# Mutating a minibinder against a Bacillales DinB-like protein

The target was a DinB-like domain-containing protein from Bacillales.

Target sequence: MNAKELILLDLKETRRRFLKAVDGIPDEYLPWKPDAGALSIGHMIRHVLLHDYSWFMILTEQRLPTEEEKNPLWEVPYTSVQDEITHSSIYHEQFISYVESLDIADFASKLIQWPHRPIERYLGDALERKSYHDAVHTGQLLQYLRMLQLDRPDIWD

Starting binder sequence: SNFMSDEELRERARNLAKAILKLKYSRSKVERFVEESLDFEIIDPPPETKRRLVQLVREELDRREQ

Predicted complex (target, then binder):
């Protein structure tokens, strides 16, 4: 298994496990959050699922989305978990196709300029951070489900 | 407790304000933009630090737009 195959495995499996964690959440819980400063369940789901779009823009154009680009994706009502999954799937497919197209030699040599901080990251580091980000939020979501006494799926399969 | 120094918060606020202006975010979205940037980087500062950062970003925007 080369480094590109390993990154793709990690990205796909992390997303599959996140989707497994959200699948059984009743839609009535979308507004719930543990405190005033936390992400709600609905917000966390959208944040993780649309992170693919934002990360793609950073890696390909070294910028965040504009408000005009962001509004039709982020500024819509939360209605169901299935709607969140359905509306985001094309951006996951776009991100995976982008990674499949990459030259593995660039992972350790291409620097990505971060759009809102004076830092650069190697492309391979940025790709690994993507799956790490989704995994951290998956863990936070599982803790939300525990607090609500909702079923927590086995994501370690 | 003090999650970041005041100097670090001000530097981050300047960079966030520049990004907001470049990306043409409206003032009504500043708090959401700051919160999402912290979540995007998996940074969960104490609530008072988050409020301070939002305040500093708004101040930077005011200074630049007048």
């Amino acid at each position: 298994m080369n480094a590109k195959e390993l990154i793709l495995l990690d990205l796909k499996e992390t997303r599959r496990r996140f989707l497994k964690a959200v699948d059984g959440i009743p839609d009535e819980y979308l507004p719930w959050k543990p405190d005033a400063g936390a992400l709600s369940i609905g917000h966390m789901i959208r944040h993780v699922l649309l992170h693919d779009y934002s990360w793609f823009m950073i890696l390909t154009e070294q910028r965040l989305p504009t408000e005009e680009e962001k509004n039709p994706l982020w500024e819509v009502p939360y209605t169901s978990v299935q709607d969140e999954i359905t509306h985001s799937s094309i951006y996951h497919e776009q991100f995976i196709s982008y990674v499949e197209s990459l030259d593995i030699a660039d992972f350790a040599s291409k620097l990505i300029q971060w759009p809102h901080r004076p830092i650069e990251r190697y492309l391979g580091d940025a790709l690994e951070r993507k799956s790490y980000h989704d995994a951290v939020h998956t863990g936070q979501l599982l803790q939300y489900l525990r607090m609500l006494q909702l079923d927590r799926p086995d994501i370690w399969d | 407790s003090n999650f970041m120094s005041d100097e670090e918060l001000r530097e981050r606020a300047r960079n966030l304000a520049k990004a907001i202006l470049k990306l043409k975010y409206s003032r009504s979205k500043v708090e959401r933009f700051v919160e999402e940037s912290l979540d995007f980087e998996i940074i969960d500062p104490p609530p008072e630090t988050k409020r301070r950062l939002v305040q500093l970003v708004r101040e930077e925007l005011d200074r630049r737009e007048q």

All structures and binding effects here were computed, not measured.

## Trial 1: R32->F and D39->L

With R32->F and D39->L, the binder was predicted to outperform the starting design. In its second helix, R32 had formed a salt bridge with target E75, whereas F32 lay against target K70 and W74. Binder L39 kept the aspartate's neighbours, target L39 and H47, without carrying a charge. Nonpolar side chains may have suited these surfaces better, though neither mutation was tested alone. Both were carried forward.

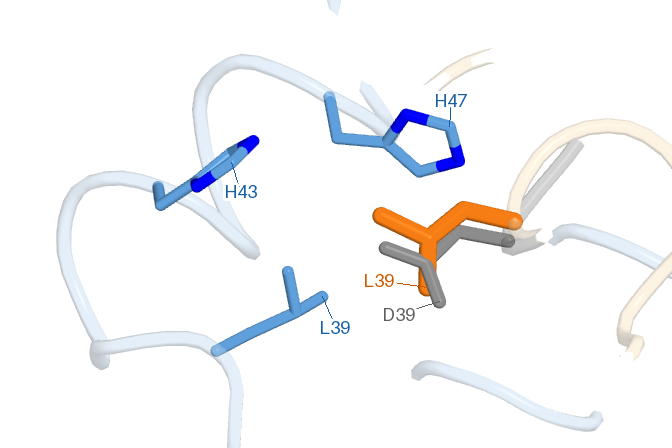
Binder D39->L beside target L39, H43 and H47, with the old side chain gray, the new one orange and target residues blue. Only one of the repeated predictions is pictured each time, with dashes for its possible hydrogen bonds; a bond that most other predictions lack is treated as absent in the text.

## Trial 2: F32->Q and F40->Q

Had the binder taken on F32->Q and F40->Q, the expected result would have been essentially unchanged binding. Binder Q32 only grazed target K70 and E75. Binder F40 had covered target H51, S54, W55 and I58, of which Q40 kept just H51. The contacts did not explain why so much lost packing was tolerated. Neither mutation was kept.

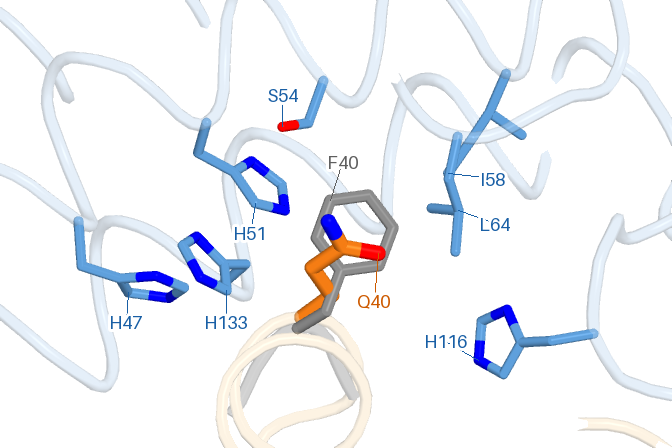
Binder F40->Q among target H47, H51, S54, I58 and H116.

## Trial 3: A19->K and E36->N

For A19->K with E36->N, the prediction was much looser binding than the best design so far. No reliable complex emerged. Binder A19 had sat against target H116, where lysine may have been too large. Binder E36 had hydrogen-bonded to target H43 and H47, which a shorter, neutral asparagine might have struggled to reach.

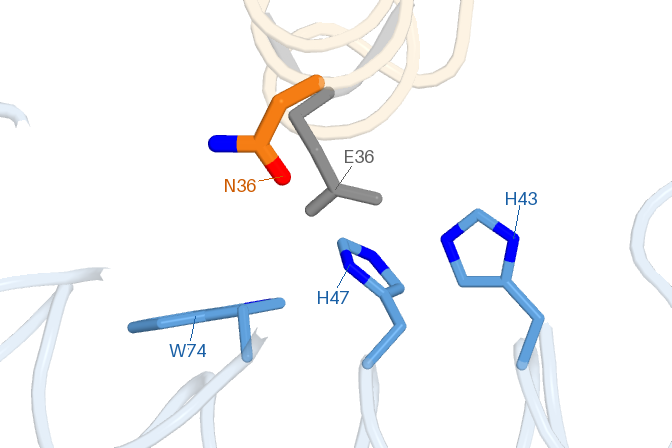
Binder E36->N near target H43, H47 and W74.

## Trial 4: R12->W, L23->I and L39->W

Assessed with R12->W, L23->I and L39->W, the binder outperformed the best design so far in the prediction. Binder R12 had placed a positive charge near target R117. W12 instead packed against that arginine and hydrogen-bonded to the target H116 backbone, plausibly turning repulsion into a favorable aromatic contact. Nearby, binder N15 gained hydrogen bonds to the backbone of target P115 and R117.

Binder I23 added contact with target P65 but gave up a backbone bond to target E67. Binder W39 rested on target A38 and L39, with its backbone bonded to target H133. All three mutations were carried forward, their separate contributions unknown.

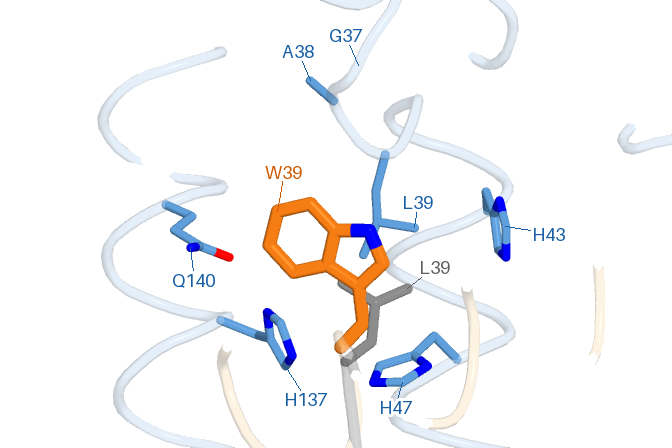
Binder L39->W beside target G37, A38, L39, H47 and H137.

## Trial 5: K29->R and E36->L

Adopting K29->R and E36->L would have meant a large loss of predicted binding. The binder could not be placed with confidence. Arginine preserved the charge that binder K29 had paired with target E67 and E75, but leucine could not replace binder E36's hydrogen bonds to target H43, H47 and H51. That made E36->L the likelier cause.

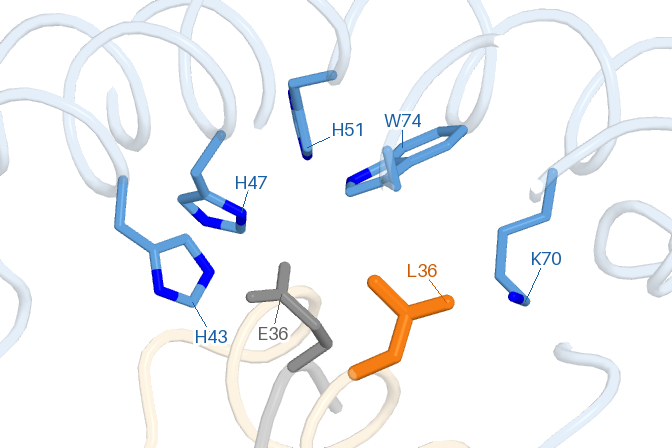
Binder E36->L among target H43, H47, H51, K70 and W74.

## Trial 6: L16->D and W39->M

The variant with L16->D and W39->M was modelled as far looser than the best design so far. Binder L16 had packed against target H116, which D16 hardly reached. Binder M39 touched target L39, H47 and H137 but lost the contact with target A38 and the backbone bond to H133. Putting a charge in a packed spot probably added to the cost.

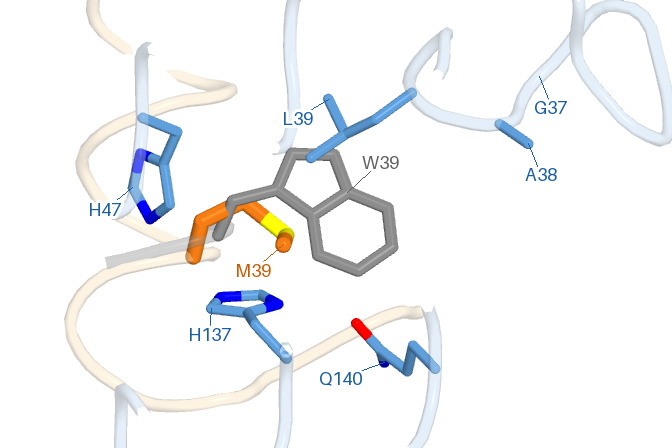
Binder W39->M beside target A38, L39, H47 and H137.

## Trial 7: N15->V and S26->H

With N15->V and S26->H, the binder was predicted to fall far short of the best design so far. Binder V15 still lay along the target loop from H116 to P118, but had no polar side chain to bond to the target P115 and R117 backbone. Binder H26 kept serine's backbone bond to target E67, so suspicion fell mainly on the valine.

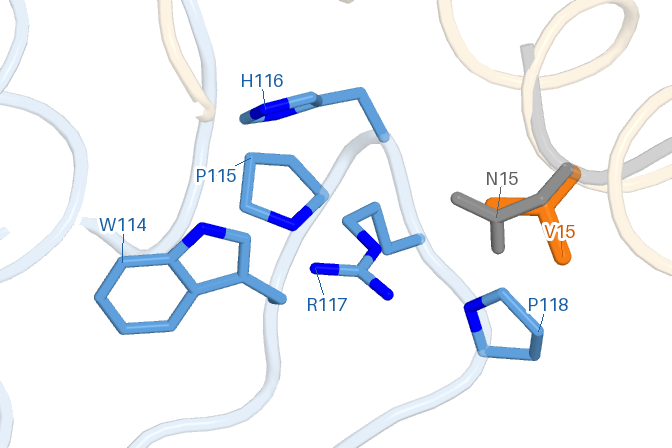
Binder N15->V along target W114 to P118.

## Trial 8: E36->R and E41->L

Had the binder acquired E36->R and E41->L, computed binding would have dropped sharply. There was no trustworthy bound structure to inspect. Binder R36 reversed the charge facing the target's histidines, while L41 removed the carboxylate that had formed salt bridges with target R117 and R121. Either could have been responsible.

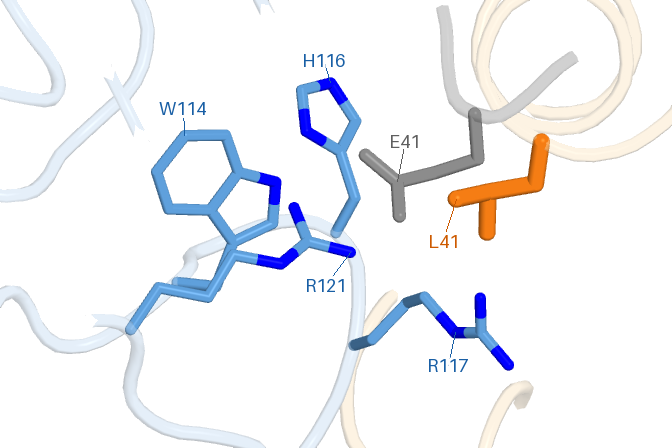
Binder E41->L, overlaid on the earlier design's pose, with target W114, H116, R117 and R121.

## Trial 9: L16->F, I23->N and Y25->N

For L16->F, I23->N and Y25->N, the predicted outcome was a much looser binder. Binder F16 stayed against target H116. Binder I23 and Y25 had covered the target stretch from L64 to E67, and the asparagines traded that packing for hydrogen bonds to its backbone. The new bonds apparently did not repay the lost surface.

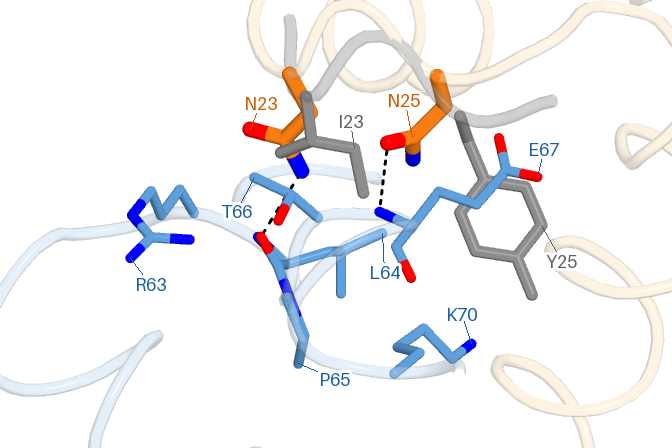
Binder I23->N and Y25->N along target R63 to E67 and K70.

## Trial 10: L16->F, I23->V and E41->R

Modelled with L16->F, I23->V and E41->R, the binder badly underperformed the best design so far. Binder F16 again met target H116, while the smaller V23 lost target L64. Binder R41 forfeited the glutamate's salt bridges and set a positive charge beside target R117, a plausible source of repulsion.

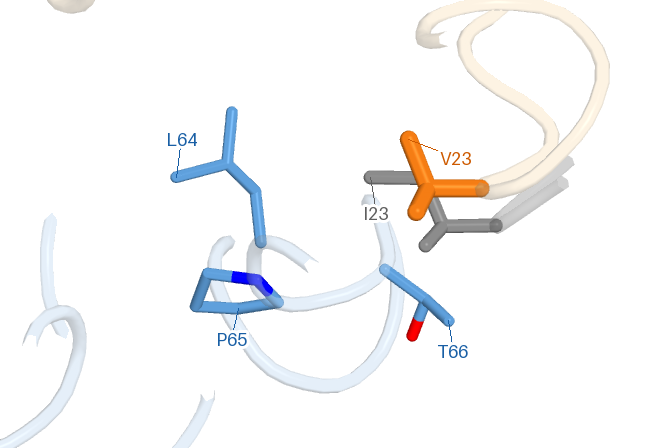
Binder I23->V beside target L64, P65 and T66.

## Trial 11: S26->Y and W39->M

Taking on S26->Y and W39->M would have weakened predicted binding. Binder Y26 leaned on target E67 without serine's backbone hydrogen bond, and binder M39 again lost target A38 and H133. The setback was milder than in trial 6, which shared W39->M, suggesting that L16->D had done harm of its own there.

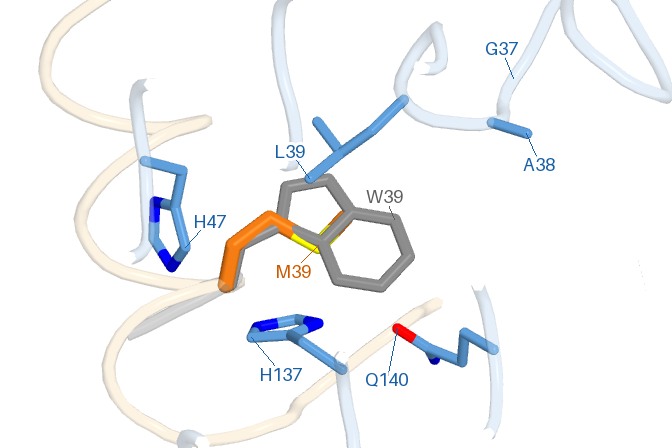
Binder W39->M near target A38, L39, H47 and Q140.

## Trial 12: N15->H, S37->V and I42->S

The combination of N15->H, S37->V and I42->S was computed to bind far more loosely than the best design so far. Its position on the target was uncertain. Binder I42 had packed against target H133 and V136, where serine offered little nonpolar surface, and binder V37 may have crowded target H116. The effect of binder H15 could not be separated from these.

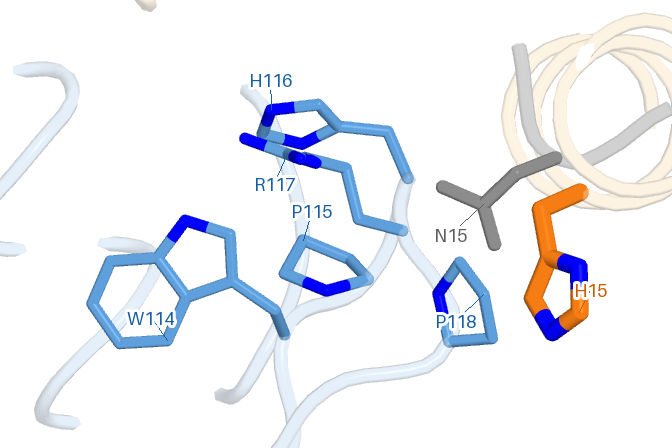
Binder N15->H along target W114 to P118.

## Trial 13: E11->W, F40->V and I42->S

Assessed with E11->W, F40->V and I42->S, the binder was predicted to trail the best design so far by a wide margin. It shifted on the target. Binder W11 lost target P118, V40 no longer packed against target H51 or H116, and S42 left target V136 while hydrogen-bonding to target H47, H133 and H137. The bulkier binder F40 and I42 had perhaps helped fix the orientation.

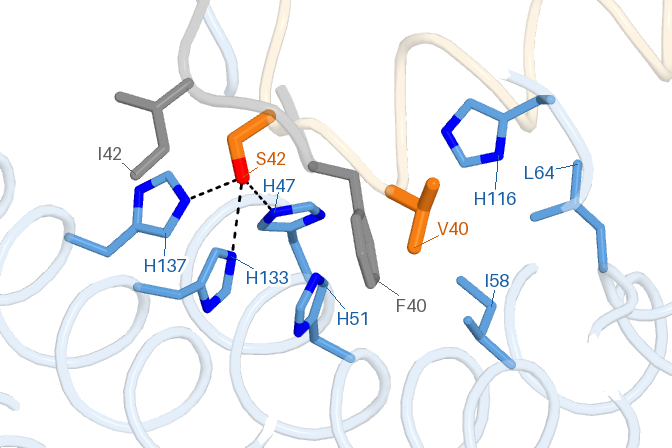
Binder F40->V and I42->S among target H47, H51, I58, H133 and H137.

## Trial 14: F40->S, I43->D and D44->Q

Had the binder adopted F40->S, I43->D and D44->Q, a large loss of binding would have been expected. Binder S40 merely brushed nearby histidines of the target, abandoning its W55 and I58. Binder positions 43 and 44 lost only marginal contacts, so the missing ring was the most visible explanation, although trial 2 had tolerated glutamine there.

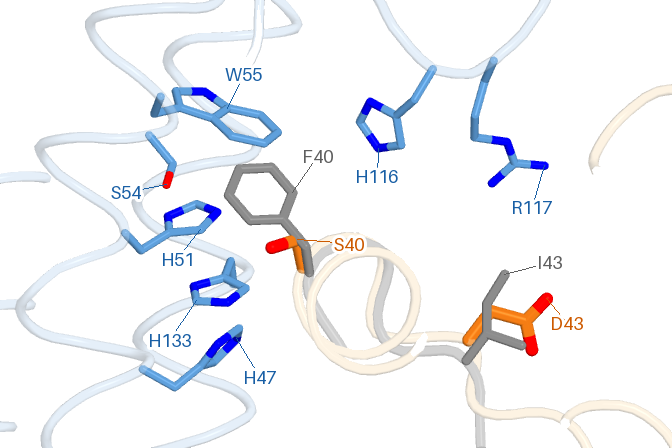
Binder F40->S and I43->D near target H51, W55, H116, R117 and H133.

## Trial 15: S26->K and F40->Q

For S26->K with F40->Q, modelled binding was much looser than in the best design so far. Binder K26 gained a salt bridge with target E67. Binder Q40 retained target H51 and W55 and hydrogen-bonded to H116, but lost I58. Since F40->Q had been tolerated in trial 2, any cost seemed to depend on the surrounding mutations. Binder N15 also lost its bonds to the target backbone, as in several earlier trials.

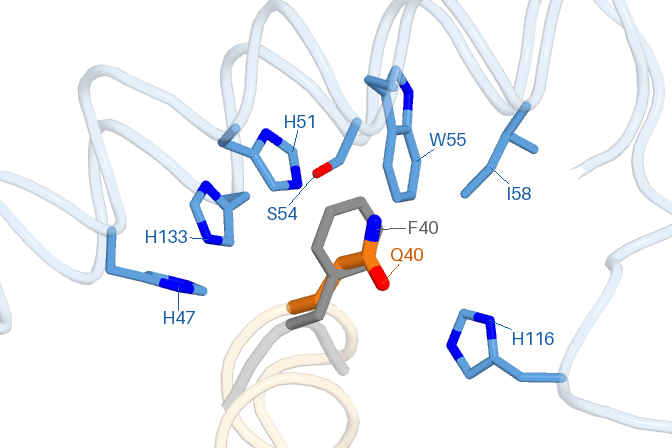
Binder F40->Q among target H51, S54, W55, I58 and H116.

## Trial 16: F32->T and K50->Q

With F32->T and K50->Q, the binder was predicted to perform far below the best design so far. Binder F32 had rested on target W74 and binder K50 had skimmed target G37, while neither replacement held a lasting contact. Lost aromatic packing may have mattered, but F32->Q had been tolerated in trial 2, leaving that explanation incomplete.

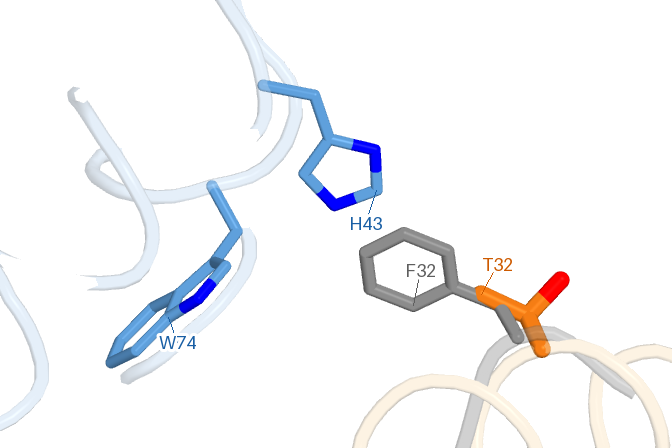
Binder F32->T beside target H43 and W74.

## Trial 17: L16->K, Y25->R and E41->G

Introducing L16->K, Y25->R and E41->G would have greatly reduced predicted binding. No convincing bound arrangement was found. Judging from the earlier contacts, binder K16 brought charge against target H116, binder R25 risked repelling target K70, and binder G41 removed the salt bridges to target R117 and R121. Glycine might also have destabilized the helix.

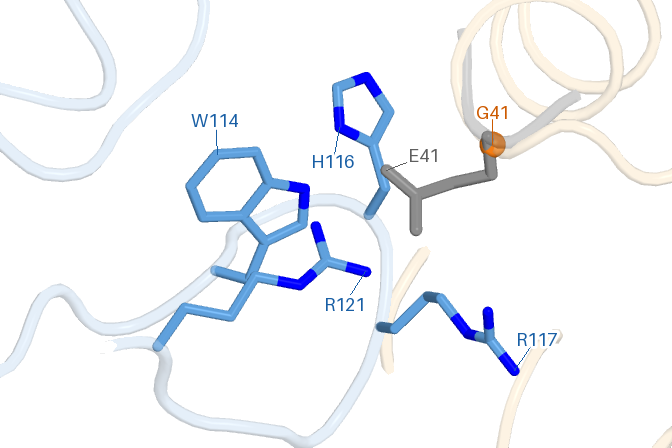
Binder E41->G, overlaid on the earlier design's pose, with target W114, H116, R117 and R121.

## Trial 18: N15->H and S26->R

The variant with N15->H and S26->R was predicted to bind more tightly than the best design so far. Binder H15 kept asparagine's hydrogen bonds to the target P115 and R117 backbone, extended them to W114, and packed against P115. Binder R26 retained its backbone bond to target E67 and formed salt bridges with target E67 and E75, while binder K29 lost its bridge to E67. Either mutation could have helped, and both were kept. In hindsight, trial 12 had probably suffered from its other mutations.

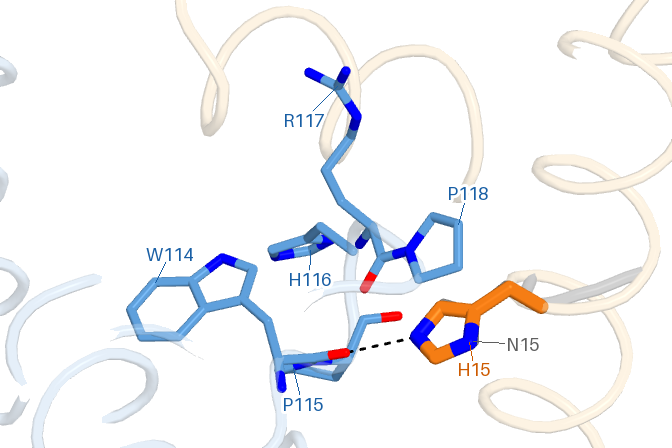
Binder N15->H with target W114, P115, H116, R117 and P118.

## The final design and what the target favored

The best design combined the mutations of trials 1, 4 and 18 and was predicted to bind far better than the start, with a confidently modelled interface.

Final binder sequence: SNFMSDEELREWARHLAKAILKIKYRRSKVEFFVEESLWFEIIDPPPETKRRLVQLVREELDRREQ

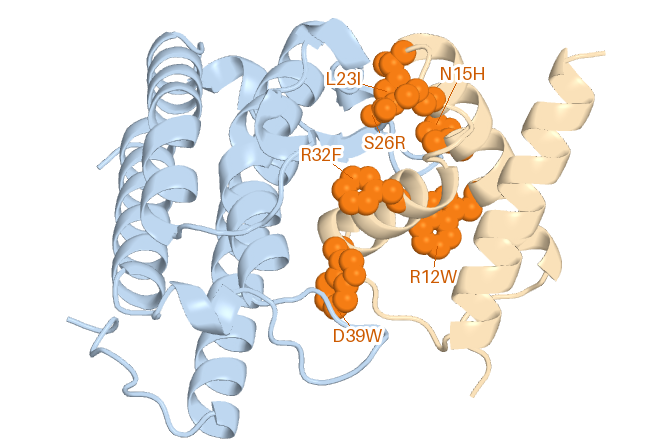
The final complex, with the target pale blue, the binder pale orange and side chains that differ from the start as orange spheres.

Along the target's W114 to P118 loop, the predictions favored an aromatic at binder position 12, a side chain able to hydrogen-bond at 15, leucine at 16, and glutamate at 41 facing the target's arginines. Target H43, H47 and H51 seemed to call for binder E36, since every variant replacing it lacked a reliable complex.

Around these polar contacts, the favored binder had large nonpolar side chains: I23 on target L64 to T66, F32 on target W74, W39 on target A38 and L39, F40 on target W55 and I58, and I42 on target V136. Binder R26 complemented the target's acidic E67 and E75.

The predictions generally disfavored positive charge near target R117, charge at binder position 16, removal of binder E36 or E41, and trading nonpolar packing for small polar side chains, even when new hydrogen bonds appeared. Because mutations always came in groups, each of these preferences remained an inference.